Editing a minibinder against a Methanomicrobiales NUDIX domain-containing protein

Target: MPEKPFYLATSALIRDGSGKVLLLKRAADDPINPEKWDLPGGTLDPGETFDRALRREAREETGMRITLRHVAGAGELDLPTKRIAYLIMICDADGTEVDLSPEHEDYAWVDPGEAMAMDLSEQFRGLFLRREDIFR

Starting binder, 79 residues: MNDRIEALEEFFAKTYPRMNKEQLKLFIRLLFSLEEENPDDEDEEDYVDELKEFLEKIKDKLRERGEDDVLDFLEELMQ

Co-folded model of the target and the binder:
């Protein structure tokens, strides 16, 4: 069997400035991790840089314009059909209004305790255990 | 020890064996864009030094794999 495809992805830790970050709840009909809580983000389009992908996904999924600050961590999702490696970036936004796209059914601004109590997609859980400083 | 560099090193170590030429160049371009964001911060001085060390490790890996095009790309950005 041929080796399954490998994709690079990026996700945004969008801070509200009060110690919280934005999580999005995947729609119930999503074939991957339905109803789990994710960071905004996605795979890079062909030829797309990480920063362009991050800004594009944030705008598409939340309507927000973001500024990339620095890297926070990494994650990996190993599915039967593909492997995805995530670079997770700390971002600031120019507001807190969220305009959800259809891929997500809910959103929440969470602190570290709230994040760990939620049903997070597995690739993000380790970040919140190790990096409480990202909420500041 | 810079947490941002640690995260980048972890990502590279996990992904390097599977990255193609285009993906390698995208990662390298990101590293240089992150360097430019905070050039005068004291924490950024330690970051820049550690990033330079990480870039030398990446060069060694590229040489080992024979990625001459990506190595040339990286060396051009380091100038």

The target site was a largely hydrophobic face of strands, including Phe6, Leu8, His70 to Glu76 and Arg83 to Met89, bordered by Phe50 and Arg130 on helices. The binder approached it with two helices and their connecting loop. All structures and binding outcomes here came from computation, and none was measured.

The first variant was R18L/E37Q. Binder Arg18, in the loop, lay against target Phe6 and the like-charged Arg83, while Glu37 in helix 2 grazed target Arg69. Per the model, the pair probably left recognition intact, and the starting design remained the current lead. Leu18 kept both neighbours, and Gln37 only brushed target Leu68 and Arg69. Removing the charge repulsion brought no evident gain.

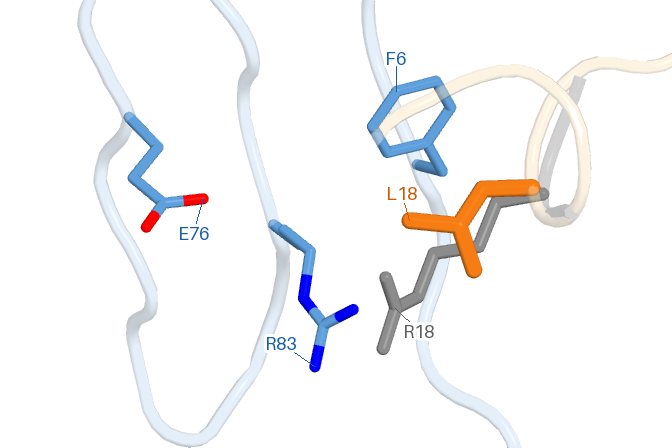
R18L near target Phe6, Glu76 and Arg83, with the old side chain gray, the new one orange and target residues blue. These views use one predicted model apiece and draw its polar contacts as dashes; a bond that most other predictions lack is treated as absent in the text.

L30Y changed a helix 2 leucine that rested on target Phe50 and Met89. When assessed, it was predicted to underperform the current lead and was dropped. Tyr30 additionally reached target Val71 and Leu87, so the contacts did not explain the decline.

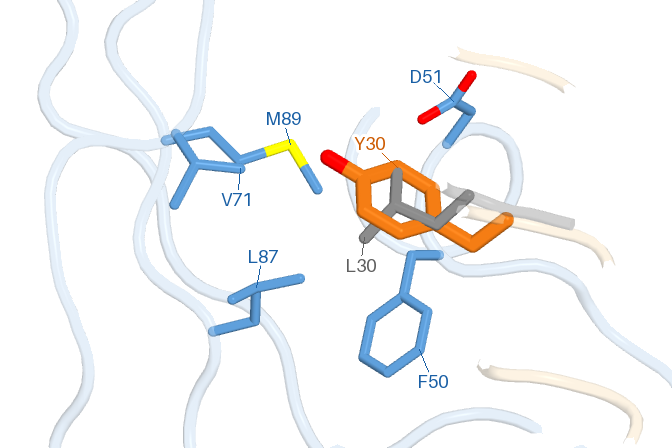
L30Y with target Phe50, Asp51, Val71, Leu87 and Met89.

M19I/E37W replaced the binder's loop methionine, which touched target Leu8, and the glutamate at the fringe near target Arg69. This variant was predicted to bind far less tightly than the current lead and was discarded. The model could not place it reliably. A branched residue in the loop or a bulky ring at the edge might have been responsible.

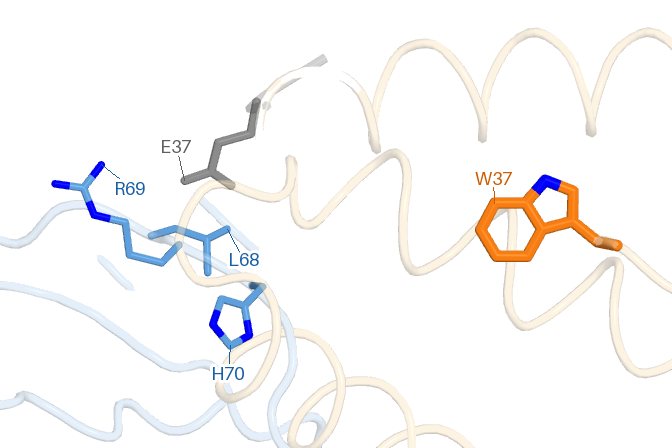
E37W, laid onto the earlier design's pose, with target Leu68, Arg69 and His70.

M19A changed that same methionine beside target Leu8, this time alone. Against the target, it performed better in the prediction and became the current lead. Ala19 only skimmed target Phe6, and binder Leu30 lost target Met89. However, binder Glu10 and Lys14 now met target Ala74, and binder Phe11 reached target Phe50. A smaller loop residue may have let helix 1 settle against the strands.

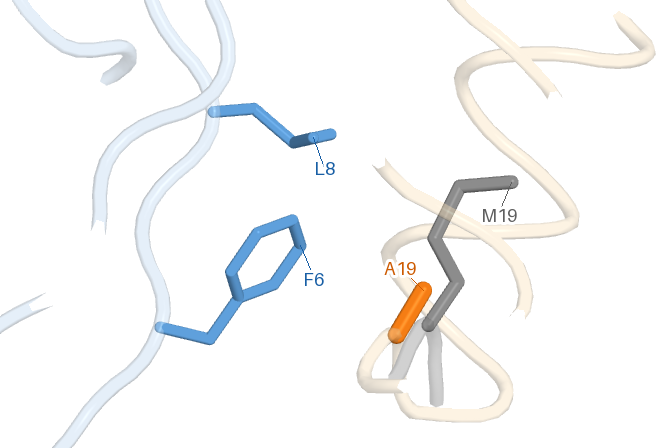
M19A with target Phe6 and Leu8.

L26T/L30Y altered helix 2, where Leu26 had touched target Thr49 and Leu30 now lay on target Phe50 and Leu87. The pair amounted to a predicted upgrade to binding, and both edits were carried forward. Thr26 sat against target Leu8 and Phe50, while Tyr30 covered target Phe50, Leu87 and Met89. Since tyrosine had fared worse in the starting design, its value apparently depended on context. The smaller residues at binder positions 19 and 26 may have helped the ring fit.

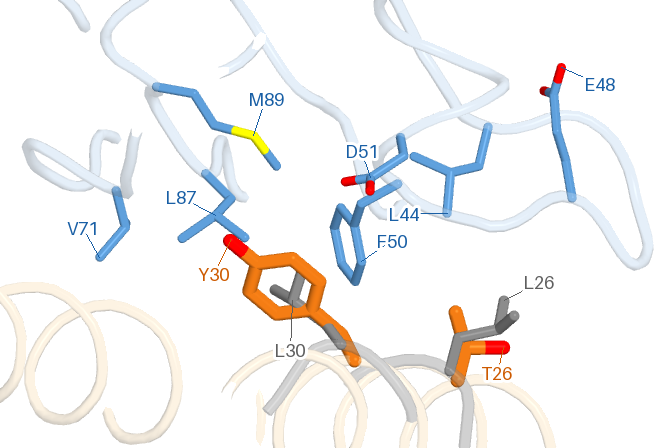
L26T and L30Y with target Leu44, Glu48, Phe50, Asp51, Val71, Leu87 and Met89.

In K14L/P39K, binder Lys14 of helix 1 had lain along target Ala74, Gly75 and Glu76, and the loop residue Pro39 had no lasting contact. What this variant did to modelled binding was improve it, making it the current lead. Leu14 covered the same stretch, and Lys39 stayed off the interface. Binder Ala7 gained target Ala72, and binder Phe27 gained target Phe50. Leucine plausibly suited the flat alanine and glycine surface better than a charged chain, though neither edit was tested alone.

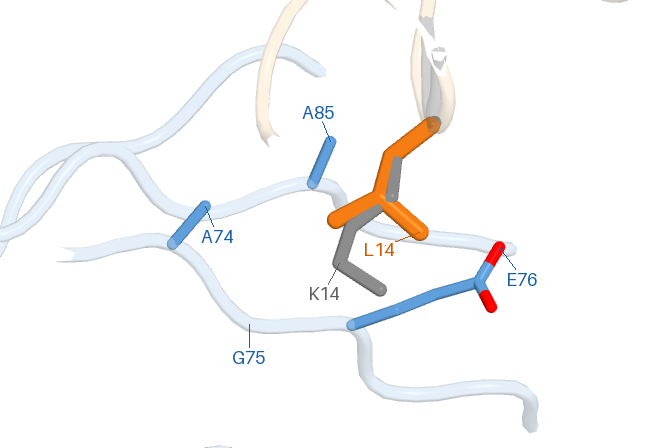
K14L with target Ala74, Gly75, Glu76 and Ala85.

E10D/F27L shortened binder Glu10, which touched target Ala74 and formed a salt bridge with Arg130, and replaced the ring that leaned on target Phe50. The model suggested that recognition was probably preserved, and the lead was unchanged. Asp10 lost the bridge and barely reached Ala74, while Leu27 only grazed Phe50. Neither original interaction seemed essential.

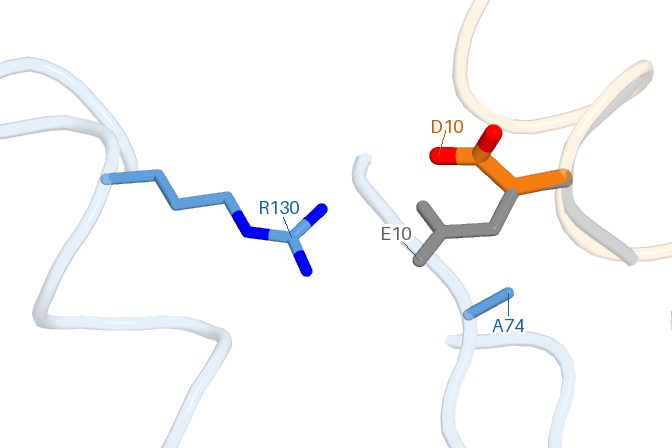
E10D with target Ala74 and Arg130.

L14Q/Y30I changed the binder leucine over target Ala74 to Glu76 and the tyrosine that by now spanned target Phe50, Val71, Leu87 and Met89. On assessment, the variant fell far below the current lead in predicted binding and was set aside. Gln14 kept only Glu76. Ile30 held Phe50 and Met89 and met target Asp51, but gave up Val71 and Leu87. Binder Ala7 and Phe11 also lost contacts. Both helices probably covered the nonpolar face less well, and the blame could not be divided.

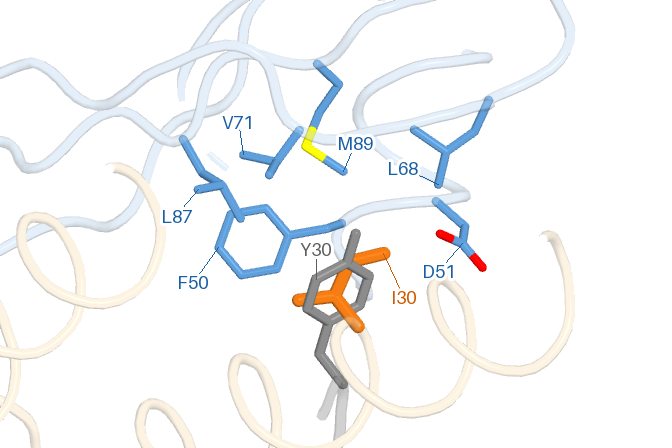
Y30I with target Phe50, Asp51, Leu68, Val71, Leu87 and Met89.

A7E/L8A edited helix 1, where binder Ala7 lay on target Val71, Ala72 and Gly73, and binder Leu8 on Val71. The computed binding was much weaker than the current lead's, so neither edit was kept. Glu7 retained its neighbours and formed a salt bridge with target Arg130, but Ala8 hardly reached Val71. Binder Arg4, Ala19 and Phe27 each lost contact too. Crowding a charge against the strand, or removing the leucine's bulk, likely outweighed the new bridge.

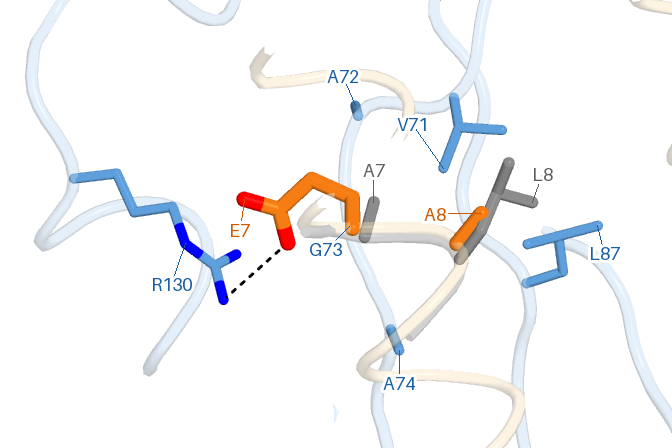
A7E and L8A with target Val71, Ala72, Gly73, Ala74, Leu87 and Arg130.

E10D, on its own, shortened the binder glutamate that touched target Ala74 and paired with Arg130. Its predicted performance was on par with the current lead, which stayed in place. Asp10 only brushed those residues, further suggesting that this salt bridge contributed little.

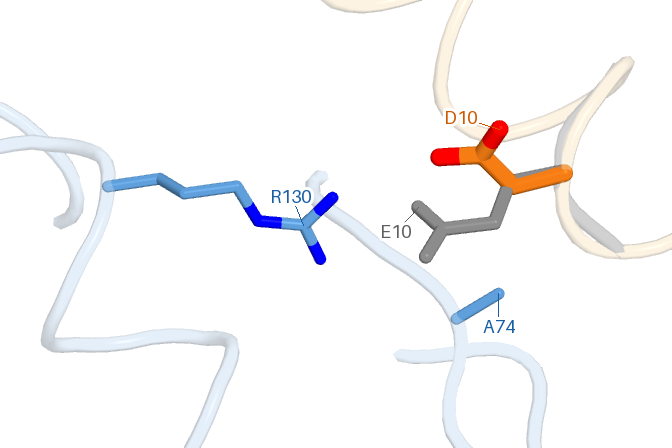
E10D with target Ala74 and Arg130.

A19L/T26N replaced binder Ala19, next to target Phe6, and binder Thr26, which touched target Leu8 and Phe50. The pair was a large predicted downgrade and was not retained. Leu19 shifted to target Leu8, and Asn26 traded its packing for a hydrogen bond to the backbone of target Glu48. Binder Phe11 and Thr15 lost target Leu8, and binder Leu14 lost target Ala74. The larger loop residue may have displaced helix 1, with the loss of threonine's nonpolar contact possibly adding to the cost.

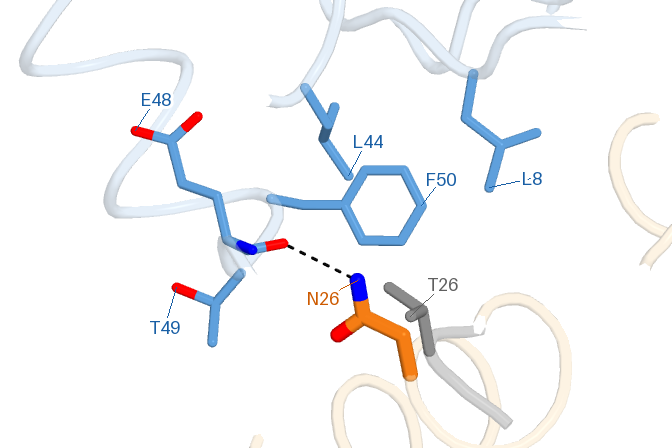
T26N with target Leu8, Leu44, Glu48, Thr49 and Phe50.

R4Q changed an arginine early in helix 1 that lay on target His70 and Val71. It did essentially nothing to predicted binding, and the lead kept Arg4. Gln4 held only His70, while binder Ala7 and Leu14 shed some contacts. The positive charge appeared dispensable, and some shifting of helix 1 was tolerated.

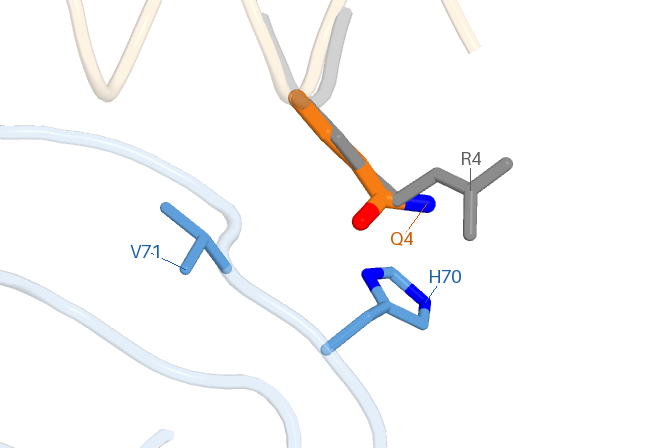
R4Q with target His70 and Val71.

L8E/L14V altered the binder leucines that covered target Val71 and the stretch from Ala74 to Glu76. Per the model, it probably impaired recognition severely, and it was dropped. No dependable bound arrangement emerged, leaving no contacts to read. A carboxylate beside Val71 would be costly to bury, and valine might have been too short at position 14.

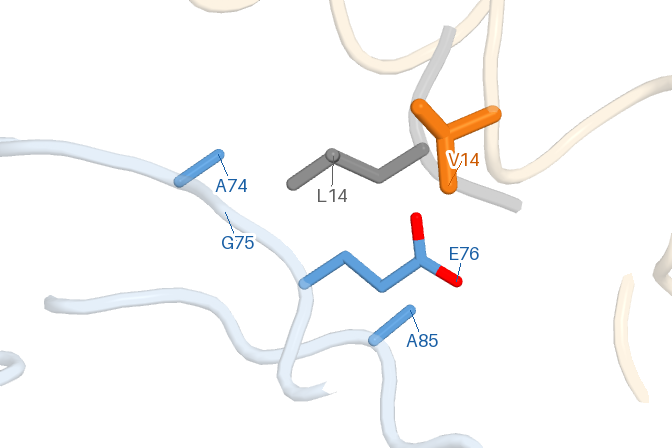
L14V with target Ala74, Gly75, Glu76 and Ala85.

L8F/L14A revisited those leucines, one on target Val71 and the other along Ala74 to Glu76. Assessed against the current lead, it underperformed in the model and was not carried forward. Phe8 kept Val71 and added target Leu87, whereas Ala14 only skimmed target Phe6, Glu76 and Ala85. Binder Ala7, Phe11 and Tyr30 each lost a neighbour. Alanine probably left the strand uncovered, although the larger ring could also have disturbed the fit.

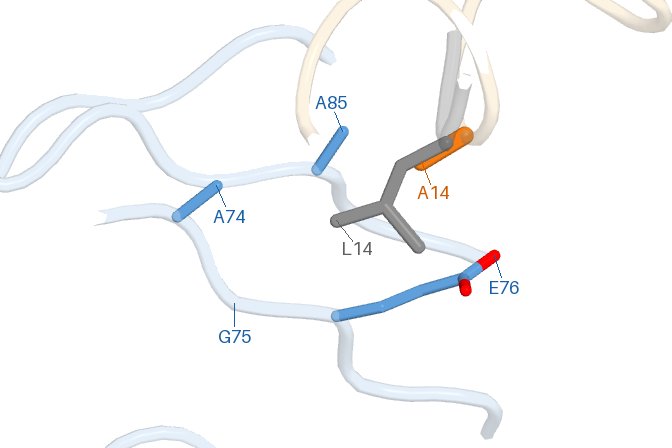
L14A with target Ala74, Gly75, Glu76 and Ala85.

L14M/A19L changed the binder leucine over target Ala74 to Glu76 and the alanine beside target Phe6. The variant was expected to bind less tightly than the current lead and was set aside. Met14 preserved the leucine's contacts. Leu19 touched target Phe6 and Leu8, while binder Thr15 and Thr26 lost that target leucine. Bulk at position 19 again seemed to interfere with neighbouring residues.

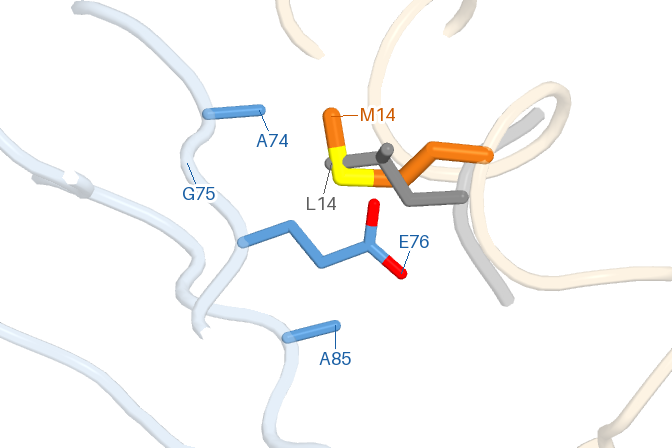
L14M with target Ala74, Gly75, Glu76 and Ala85.

D3E/L14M lengthened binder Asp3, which sat near the like-charged target Asp133, and again replaced the leucine along target Ala74 to Glu76. In the prediction it performed about level with the current lead, which was retained. Glu3 formed a salt bridge with target Arg131 but stayed near Asp133. Met14 kept its stretch of strand, while binder Ala7 lost target Val71 and Ala72. Methionine thus looked acceptable, pointing to Leu19 as the previous variant's problem, unless Glu3 had masked a cost.

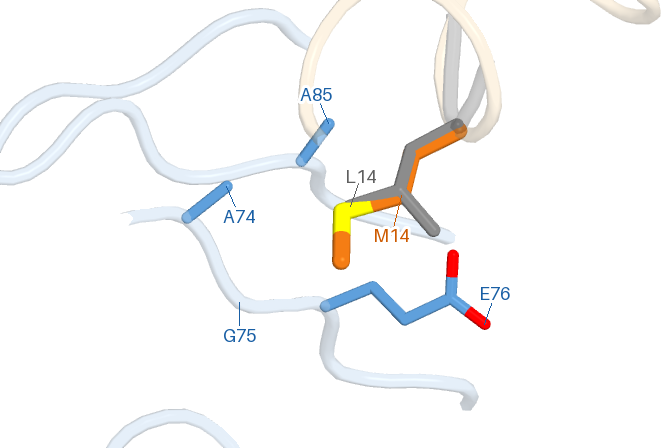
L14M with target Ala74, Gly75, Glu76 and Ala85.

The best design overall carried K14L/M19A/L26T/L30Y/P39K. It was predicted to bind far better than the start, with a confidently modelled interface.

Final binder: MNDRIEALEEFFALTYPRANKEQLKTFIRYLFSLEEENKDDEDEEDYVDELKEFLEKIKDKLRERGEDDVLDFLEELMQ

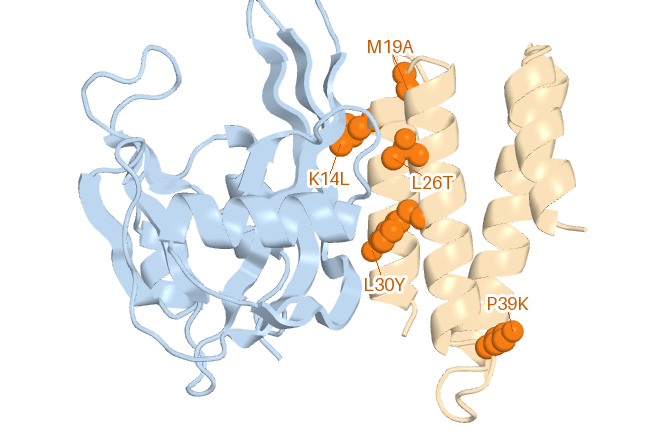
The whole final complex, with the target pale blue, the binder pale orange and side chains differing from the start shown as orange spheres.

For this target, the predictions favored close nonpolar coverage of the strands. Binder Phe11, never edited, lay at the centre, against target Leu8, Phe50, Ala74 and Ala85 to Leu87. Around it, the favored residues were a small alanine at binder position 7, leucine at 8 over target Val71, and leucine or perhaps methionine at 14 over target Ala74 to Glu76. The loop did best with alanine at 19, beside binder Gln23, which hydrogen-bonded to the backbone of target Phe6. In helix 2, Thr26 and Tyr30 were favored together around target Phe50, in a design that already had Ala19.

The predictions disfavored variants with charge at binder positions 7 or 8, short or polar residues at 14, bulk at 19, asparagine at 26 or isoleucine at 30, although these came from paired edits. Adjusting peripheral charges at binder positions 3, 4, 10 and 18 made little predicted difference, and no new salt bridge brought a predicted gain.